The binder covers a surface made of a helix, the strand beside it and nearby loops on a signal transducing protein from Bacillota, possibly represented here by a single domain. None of the binders was made or assayed, so all structures and outcomes are computed predictions.

Target sequence: MLKNLIKNLLQAKWEIVFSTQNIEKYAKVKGKLLNNKIKIKTEMCSSGGGQGGGYGFATTYHILVRSEDIHKANEAIHSIC

Starting nanobody (VHH): QVQLVESGGGLVQPGGSLRLSCAASGFTIADYEMTWVRQAPGKGPEWIAVIIGEVPISRTDSTKGRFTISRDNAKNTLYLQMTSLKPEDTALYYCAKDDRYYASGYYRGPGTQVTVSS

In silico complex, binder last:
């Protein structure tokens, strides 16, 4: 039972719901999702080699949610635009 | 070993001010998203402010304009300047090192209590 739950969490689909190169937009959208109790994951892609700490060097910030949370996440993200 | 220790909490009257500190060791705070979180009795955690690189960002309307996050990289210390305090700001305040690759993963300190009461 516990093993199956952990396996499902590890195999759960994570889908991108927001991408930006703007660090302030990244932080605000992340905050909205967290404050609406939506589980998130982030990925950062930098053409300048800023892995782990490369904020601001053409870094693209991806925010991902679980597949089942996409609709809820989109509602939260767009509620203040 | 990662360690976060908060301080500066206490009892304060409405309208008062406090500055919270979070001393970090085992990592460089400038390299991470550093966050203040509060938890009031009977409520879930509330992510109120983050600093990413040099950019402080407020996450909640209830504290916008009243709470300011900052850091001192030479001291490896995170701050929360709180002004115009209200009774509803009463909570345990803790800092968090955001584990940015996992939704539920973060490292936090034990927190410092802020009580706003007349």

Numbering runs sequentially along each chain rather than by an antibody scheme, and mutations always belong to the binder. The helical part of the target's surface spans Ile23 to Asn35, the strand spans Ile40 to Met44, and a loop supplies Tyr55. The starting nanobody, the initial running best, cannot be placed reliably on the target.

## Candidate 1

Relative to the running best, I52L leaves the predicted association essentially unaltered. Exchanging one aliphatic isomer for another in CDR2 leaves the pose uncertain, and the start is kept.

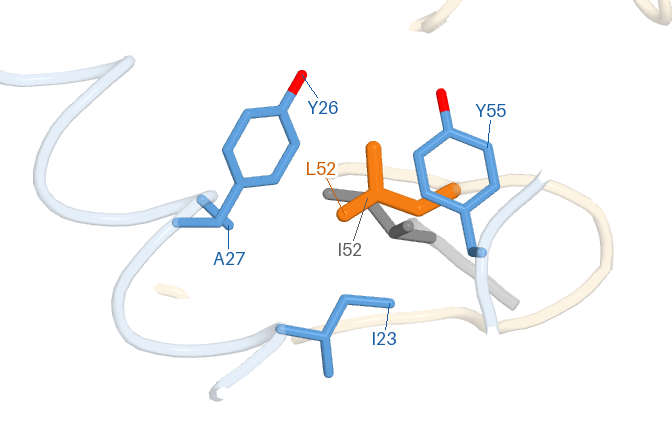
I52L is shown with the old side chain in gray, the new in orange, and target Ile23, Tyr26, Ala27 and Tyr55 in blue. Here and below, any dashes link polar atoms that lie close in one sampled model; the description keeps to bonds found in a majority of the models.

## Candidate 2

For E33D/I52L/R59P/Y102I, predicted binding is down. The mutations span all three CDRs, and without a dependable pose, contacts cannot explain the loss.

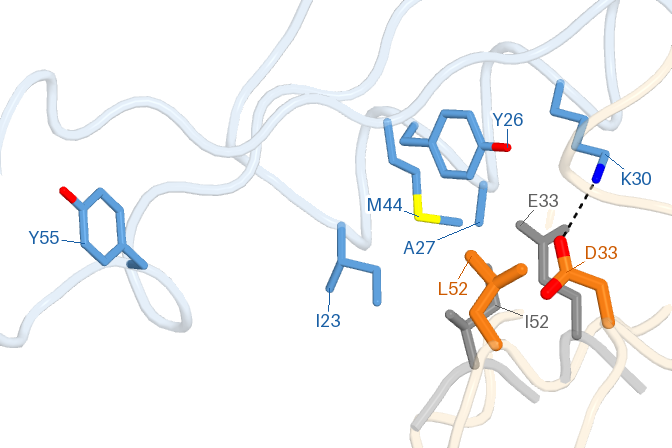
I52L and E33D appear with target Ile23, Tyr26, Lys30 and Tyr55.

## Candidate 3

With I57W present, the binder's hold is expected to loosen. The indole may be too bulky for this CDR2 position, although the placement is too uncertain to tell.

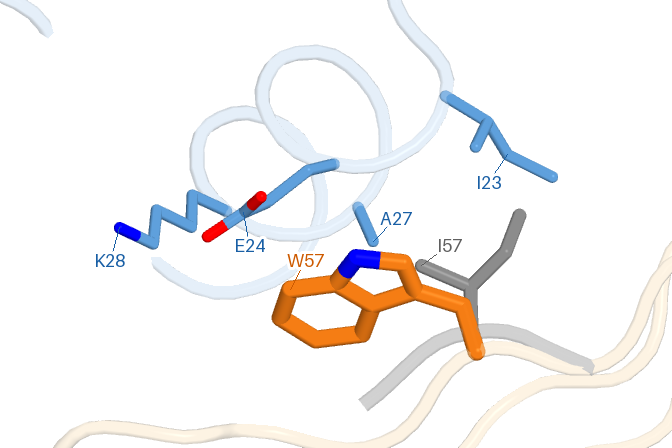
I57W appears with target Ile23, Glu24, Ala27 and Lys28, with the old binder superimposed on the new pose.

## Candidate 4

Against the running best, D31A does not appreciably alter the modelled association. The CDR1 alanine grazes target Tyr55, but removing the carboxylate brings no evident benefit.

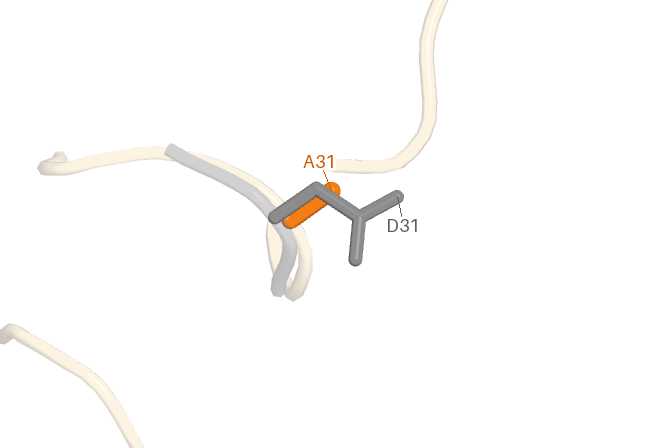
D31A is shown, with no target residue near enough to draw.

## Candidate 5

For Y102M, predicted binding is flat. The flexible methionine in CDR3 only brushes target Ile40 and Lys41, and the start remains the running best.

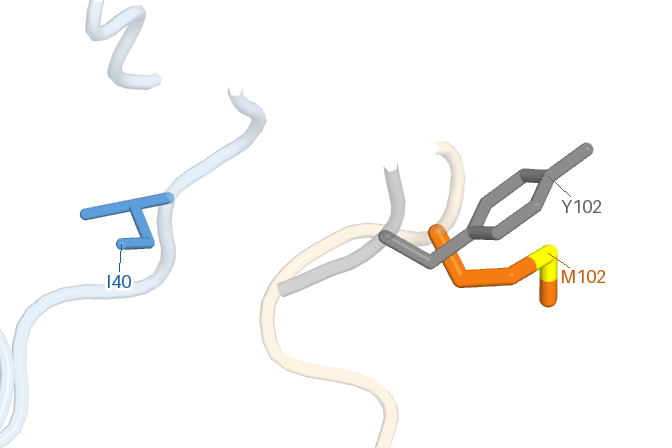
Y102M appears with target Ile40.

## Candidate 6

With D98E present, the hold is predicted to tighten greatly. The previously unsettled binder takes a defined pose, with its CDR3 Glu98 forming a salt bridge to target Lys30. Since the charge is unchanged, the extra methylene probably lets the carboxylate meet the lysine more comfortably. D98E is carried forward.

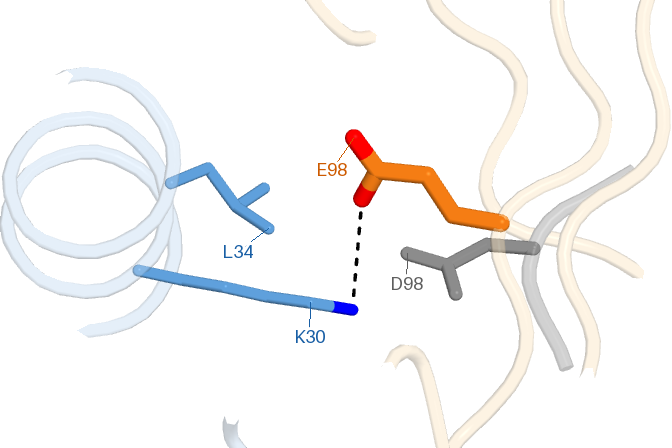
D98E appears with target Lys30 and Leu34.

## Candidate 7

Relative to the running best, V55F/S58Q/R100M/A103Y weakens the predicted association. In CDR2, Phe55 presses more fully against target Ile23, while Gln58, like the serine, skims target Lys28. In CDR3, Met100 retains contact with target Met44 but loses the hydrogen bond pairing its backbone with that of target Thr42, and Tyr103 trades target Lys39 for Trp14 and Lys41. The lost pairing may outweigh the added packing, although no mutation is isolated.

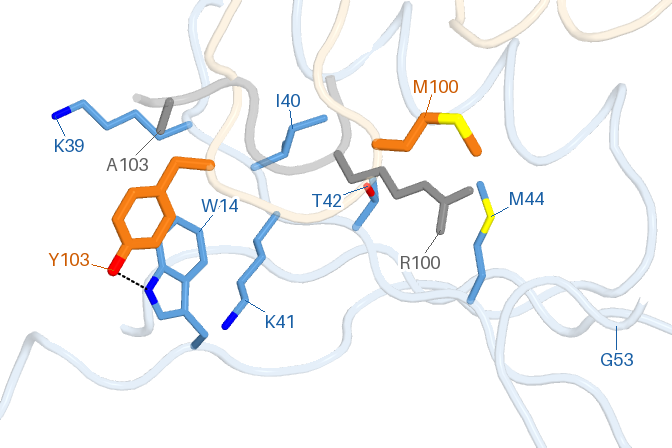
R100M and A103Y appear with target Trp14, Lys39, Lys41, Thr42 and Met44.

## Candidate 8

For I57V, predicted binding is up. The smaller CDR2 side chain still rests against target Glu24, Ala27 and Lys28, and binder Arg59 no longer lies near the like charge of target Lys30. Valine may seat the loop better on the helix, consistent with the poor result for tryptophan. I57V joins D98E in the running best.

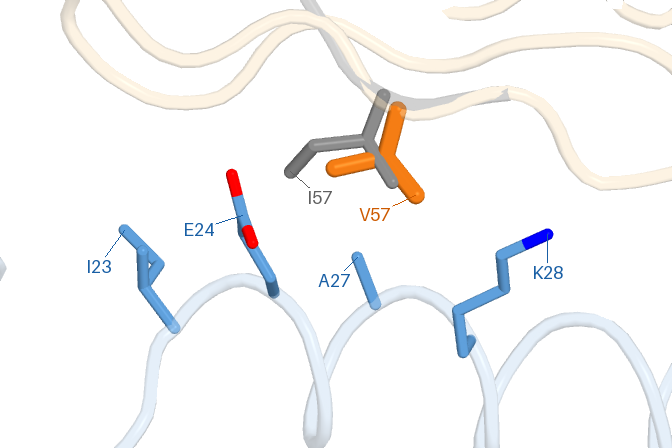
I57V appears with target Ile23, Glu24, Ala27 and Lys28.

## Candidate 9

With I52V present, the hold is expected to stay about the same. Binder Ile52 contacts target Ile23, Tyr26 and Tyr55, whereas valine reaches only Ile23. The lost packing appears dispensable, but the mutation is not adopted.

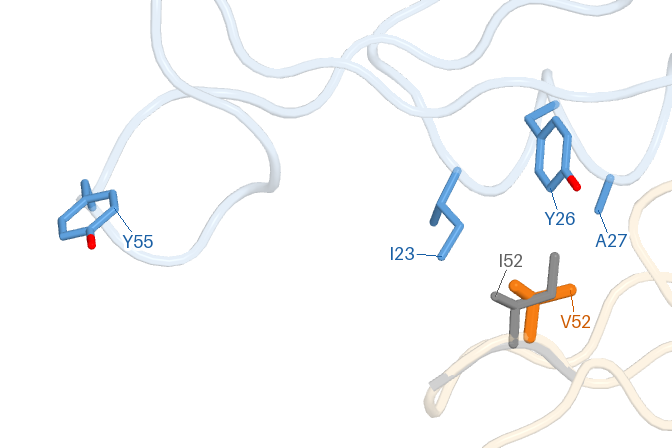
I52V appears with target Ile23, Tyr26, Ala27 and Tyr55.

## Candidate 10

Compared with the running best, T28N/S58T/R100K/Y102D leaves the computed association similar. Binder position 28 in CDR1 makes no lasting contact, and Thr58 preserves the backbone hydrogen bond to target Lys28. Binder Lys100 keeps target Thr42 and Met44 but loses Tyr55, while Asp102 merely grazes target Ile40 and Lys41, giving up the tyrosine's packing against the latter. Relief of a like-charge approach between binder Lys64 and target Lys28 may offset these losses.

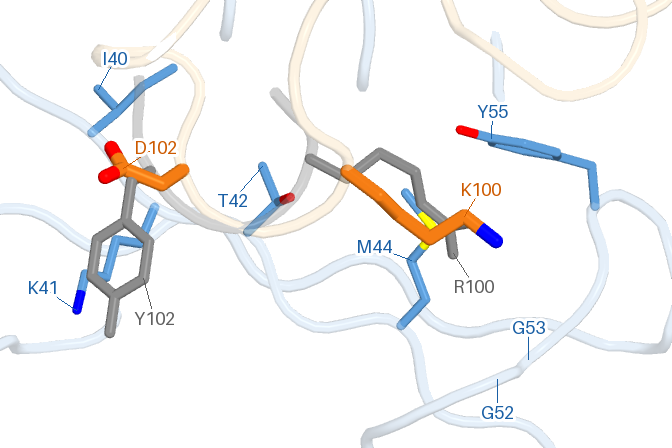
R100K and Y102D appear with target Ile40, Lys41, Thr42, Met44 and Tyr55.

## Candidate 11

For G53N, modelled binding is flat. Where the CDR2 glycine had no stable partner, asparagine lies against target Tyr55 and hydrogen bonds to its backbone. However, binder Arg59 again approaches target Lys30, and repulsion may cancel the gain.

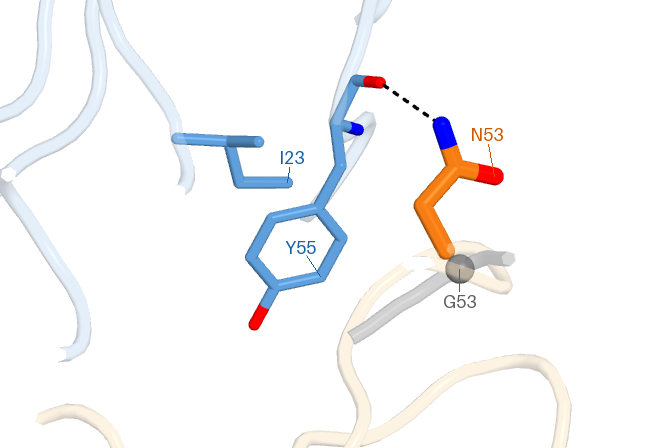
G53N appears with target Ile23 and Tyr55.

## Candidate 12

With Y102D alone, the predicted hold is much the same. Packing against target Lys41 dwindles to a light touch on Ile40 and Lys41, suggesting that the ring contributes little in this background. The running best remains I57V/D98E.

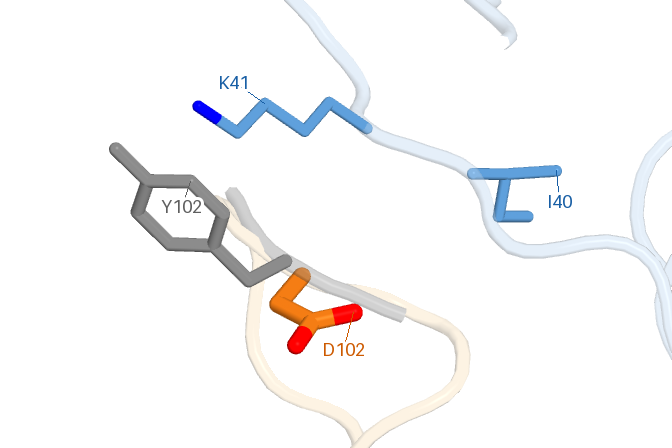
Y102D appears with target Ile40 and Lys41.

## Candidate 13

Relative to the running best, I52W greatly weakens the predicted association. Isoleucine fits among target Ile23, Tyr26 and Tyr55, but with tryptophan the binder has no reliable placement. This space apparently tolerates a smaller side chain but cannot accommodate an indole.

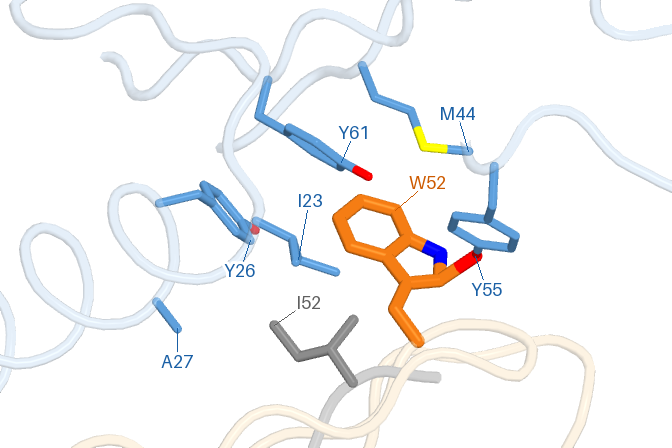
I52W appears with target Ile23, Tyr26, Met44, Tyr55 and Tyr61.

## Candidate 14

For T28N/S58T/D99E/Y102D, predicted binding is flat. Binder Asn28 still lacks a steady partner, Thr58 keeps the bond to target Lys28, and Asp102 exchanges packing against target Lys41 for a brush with Ile40. In CDR3, Glu99 shifts a marginal contact from target Lys30 to Thr42. Nothing substantial is added, and the set is not retained.

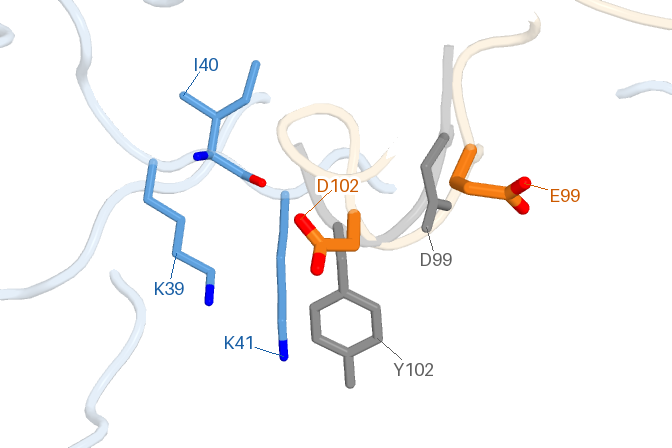
Y102D and D99E appear with target Lys39, Ile40 and Lys41.

## Candidate 15

With P56S/E98D/R100Y/Y101G present, the hold is expected to loosen sharply. Binder position 56 remains unengaged, and Asp98 still forms the salt bridge to target Lys30. Binder Tyr100 keeps target Met44 and hydrogen bonds to Tyr55 instead of Thr42, whose backbone now pairs with binder Gly101. Elsewhere, binder Glu33 moves from target Tyr26 to Lys30, and binder Ser58 loses its bond to target Lys28. The shorter acid may keep its bridge at the expense of the surrounding fit, but the other mutations could share the blame.

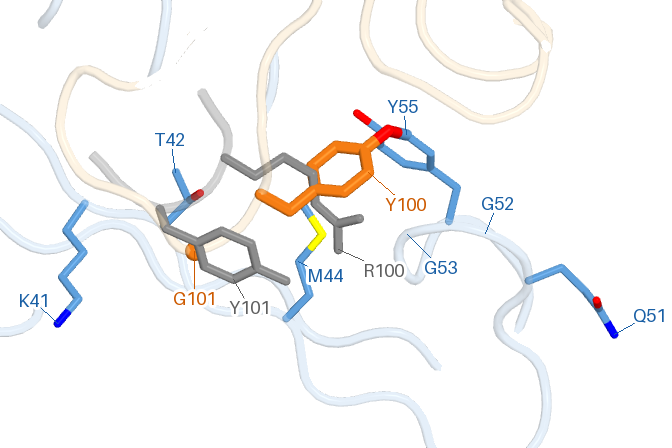
R100Y and Y101G appear with target Lys41, Thr42, Met44 and Tyr55.

## Candidate 16

Against the running best, E98Y severely weakens the modelled association. Tyrosine lies along target Lys30 but cannot form the salt bridge, and binder Glu33 again leaves target Tyr26 for Lys30. Packing seems a poor substitute for charge pairing here.

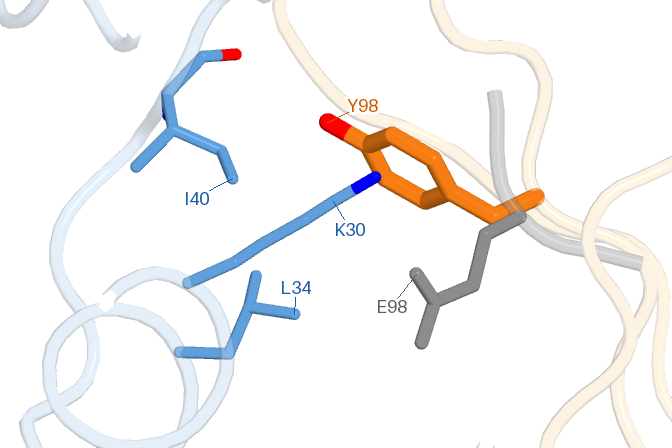
E98Y appears with target Lys30, Leu34 and Ile40.

## Candidate 17

For I52V/G53N/D99E/A103P, predicted binding is up. Binder Val52 keeps target Ile23 and Tyr55 but loses Tyr26, and Asn53 adds packing and a hydrogen bond at target Tyr55. Binder Glu99 turns a faint contact with target Lys30 into a backbone hydrogen bond. Binder Pro103, which lacks an amide hydrogen, gives up backbone pairing with target Ile40 and rests against Lys39.

Nearby, binder Glu98, Tyr101 and Tyr102 gain packing against target Lys30, Lys41 and Leu34, respectively, while binder Arg100 loses a hydrogen bond to target Thr42, although their backbones are paired. Proline may stiffen CDR3 favorably, but it is never tried alone, and I52V and G53N are individually neutral, so credit belongs to the combination. All four are carried forward.

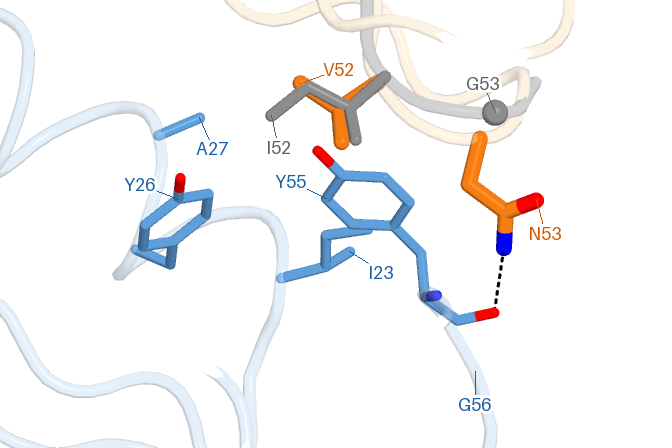
I52V and G53N appear with target Ile23, Tyr26, Tyr55 and Gly56.

## Candidate 18

With R59W present, the hold is predicted to loosen greatly. The CDR2 tryptophan preserves arginine's hydrogen bond to the backbone of target Ala27 and its contact with Gly31, adding packing against Ala27 and Lys28. Yet the pose shifts: binder Pro103 reaches target Trp14, while binder Ser58 and Glu99 lose their hydrogen bonds to the helix and Glu98 loses its packing against target Lys30. The rigid ring probably fits only by displacing the binder.

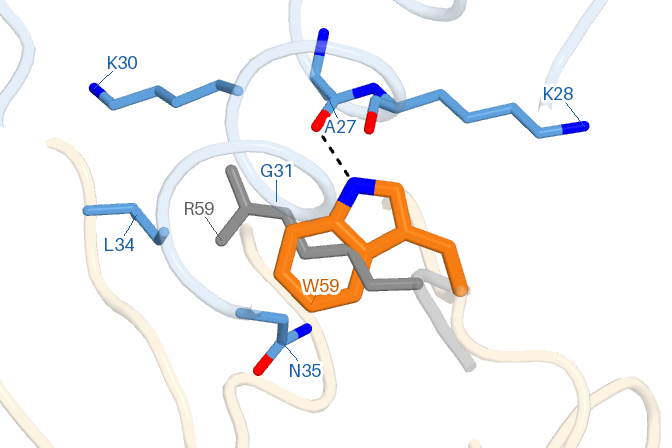
R59W appears with target Ala27, Lys28, Lys30 and Gly31.

## Candidate 19

Relative to the running best, E98G greatly weakens the predicted association. Glycine removes the side chain that both leans on and charge-pairs with target Lys30, and the pose becomes uncertain. This supports reading binder Glu98 as an anchor, though added loop flexibility may also contribute.

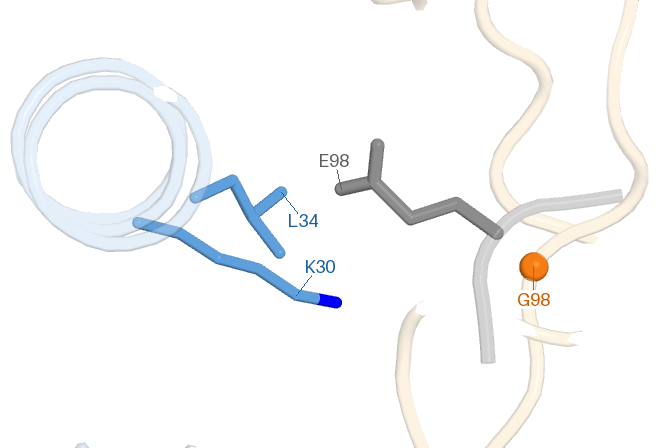
E98G appears with target Lys30 and Leu34, with the variant superimposed on the earlier design's pose.

## What the predictions favor

The overall best is candidate 17, carrying I52V/G53N/I57V/D98E/D99E/A103P. It has a confidently modelled interface and is predicted to bind far better than the start.

Final sequence: QVQLVESGGGLVQPGGSLRLSCAASGFTIADYEMTWVRQAPGKGPEWIAVIVNEVPVSRTDSTKGRFTISRDNAKNTLYLQMTSLKPEDTALYYCAKEERYYPSGYYRGPGTQVTVSS

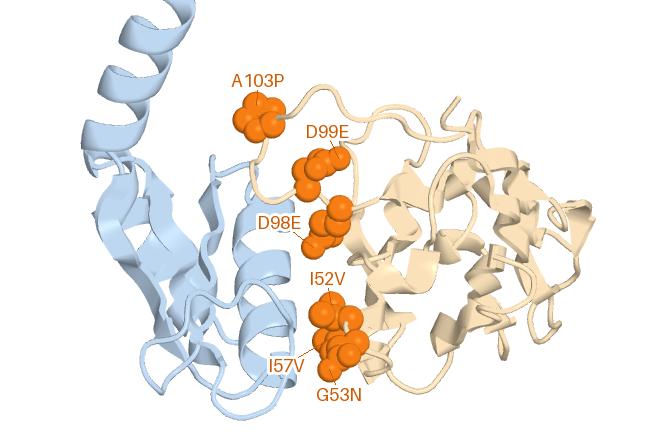
The final complex shows the target in pale blue and the binder in pale orange, with side chains that differ from the start as orange spheres.

Above all, the predictions favor glutamate at binder position 98, paired with target Lys30. Binder Glu33 also bridges to that lysine and hydrogen bonds to target Tyr26 and Tyr55, while framework Trp47 covers target Leu34 and Asn35, although neither is varied alone.

Along the helix, the models favor compact aliphatic residues in CDR2, with valine at 57 and valine or isoleucine at 52, alongside serine or threonine at 58 and arginine at 59. Along the strand, binder positions 100 and 102 pair through their backbones with target Thr42 and Ile40, which may explain their tolerance of some side-chain changes. Binder Asn53, Glu99 and Pro103 are favored only as a set with Val52. The predictions argue against tryptophan at binder positions 52, 57 and 59, and against shortening or removing the acid at 98.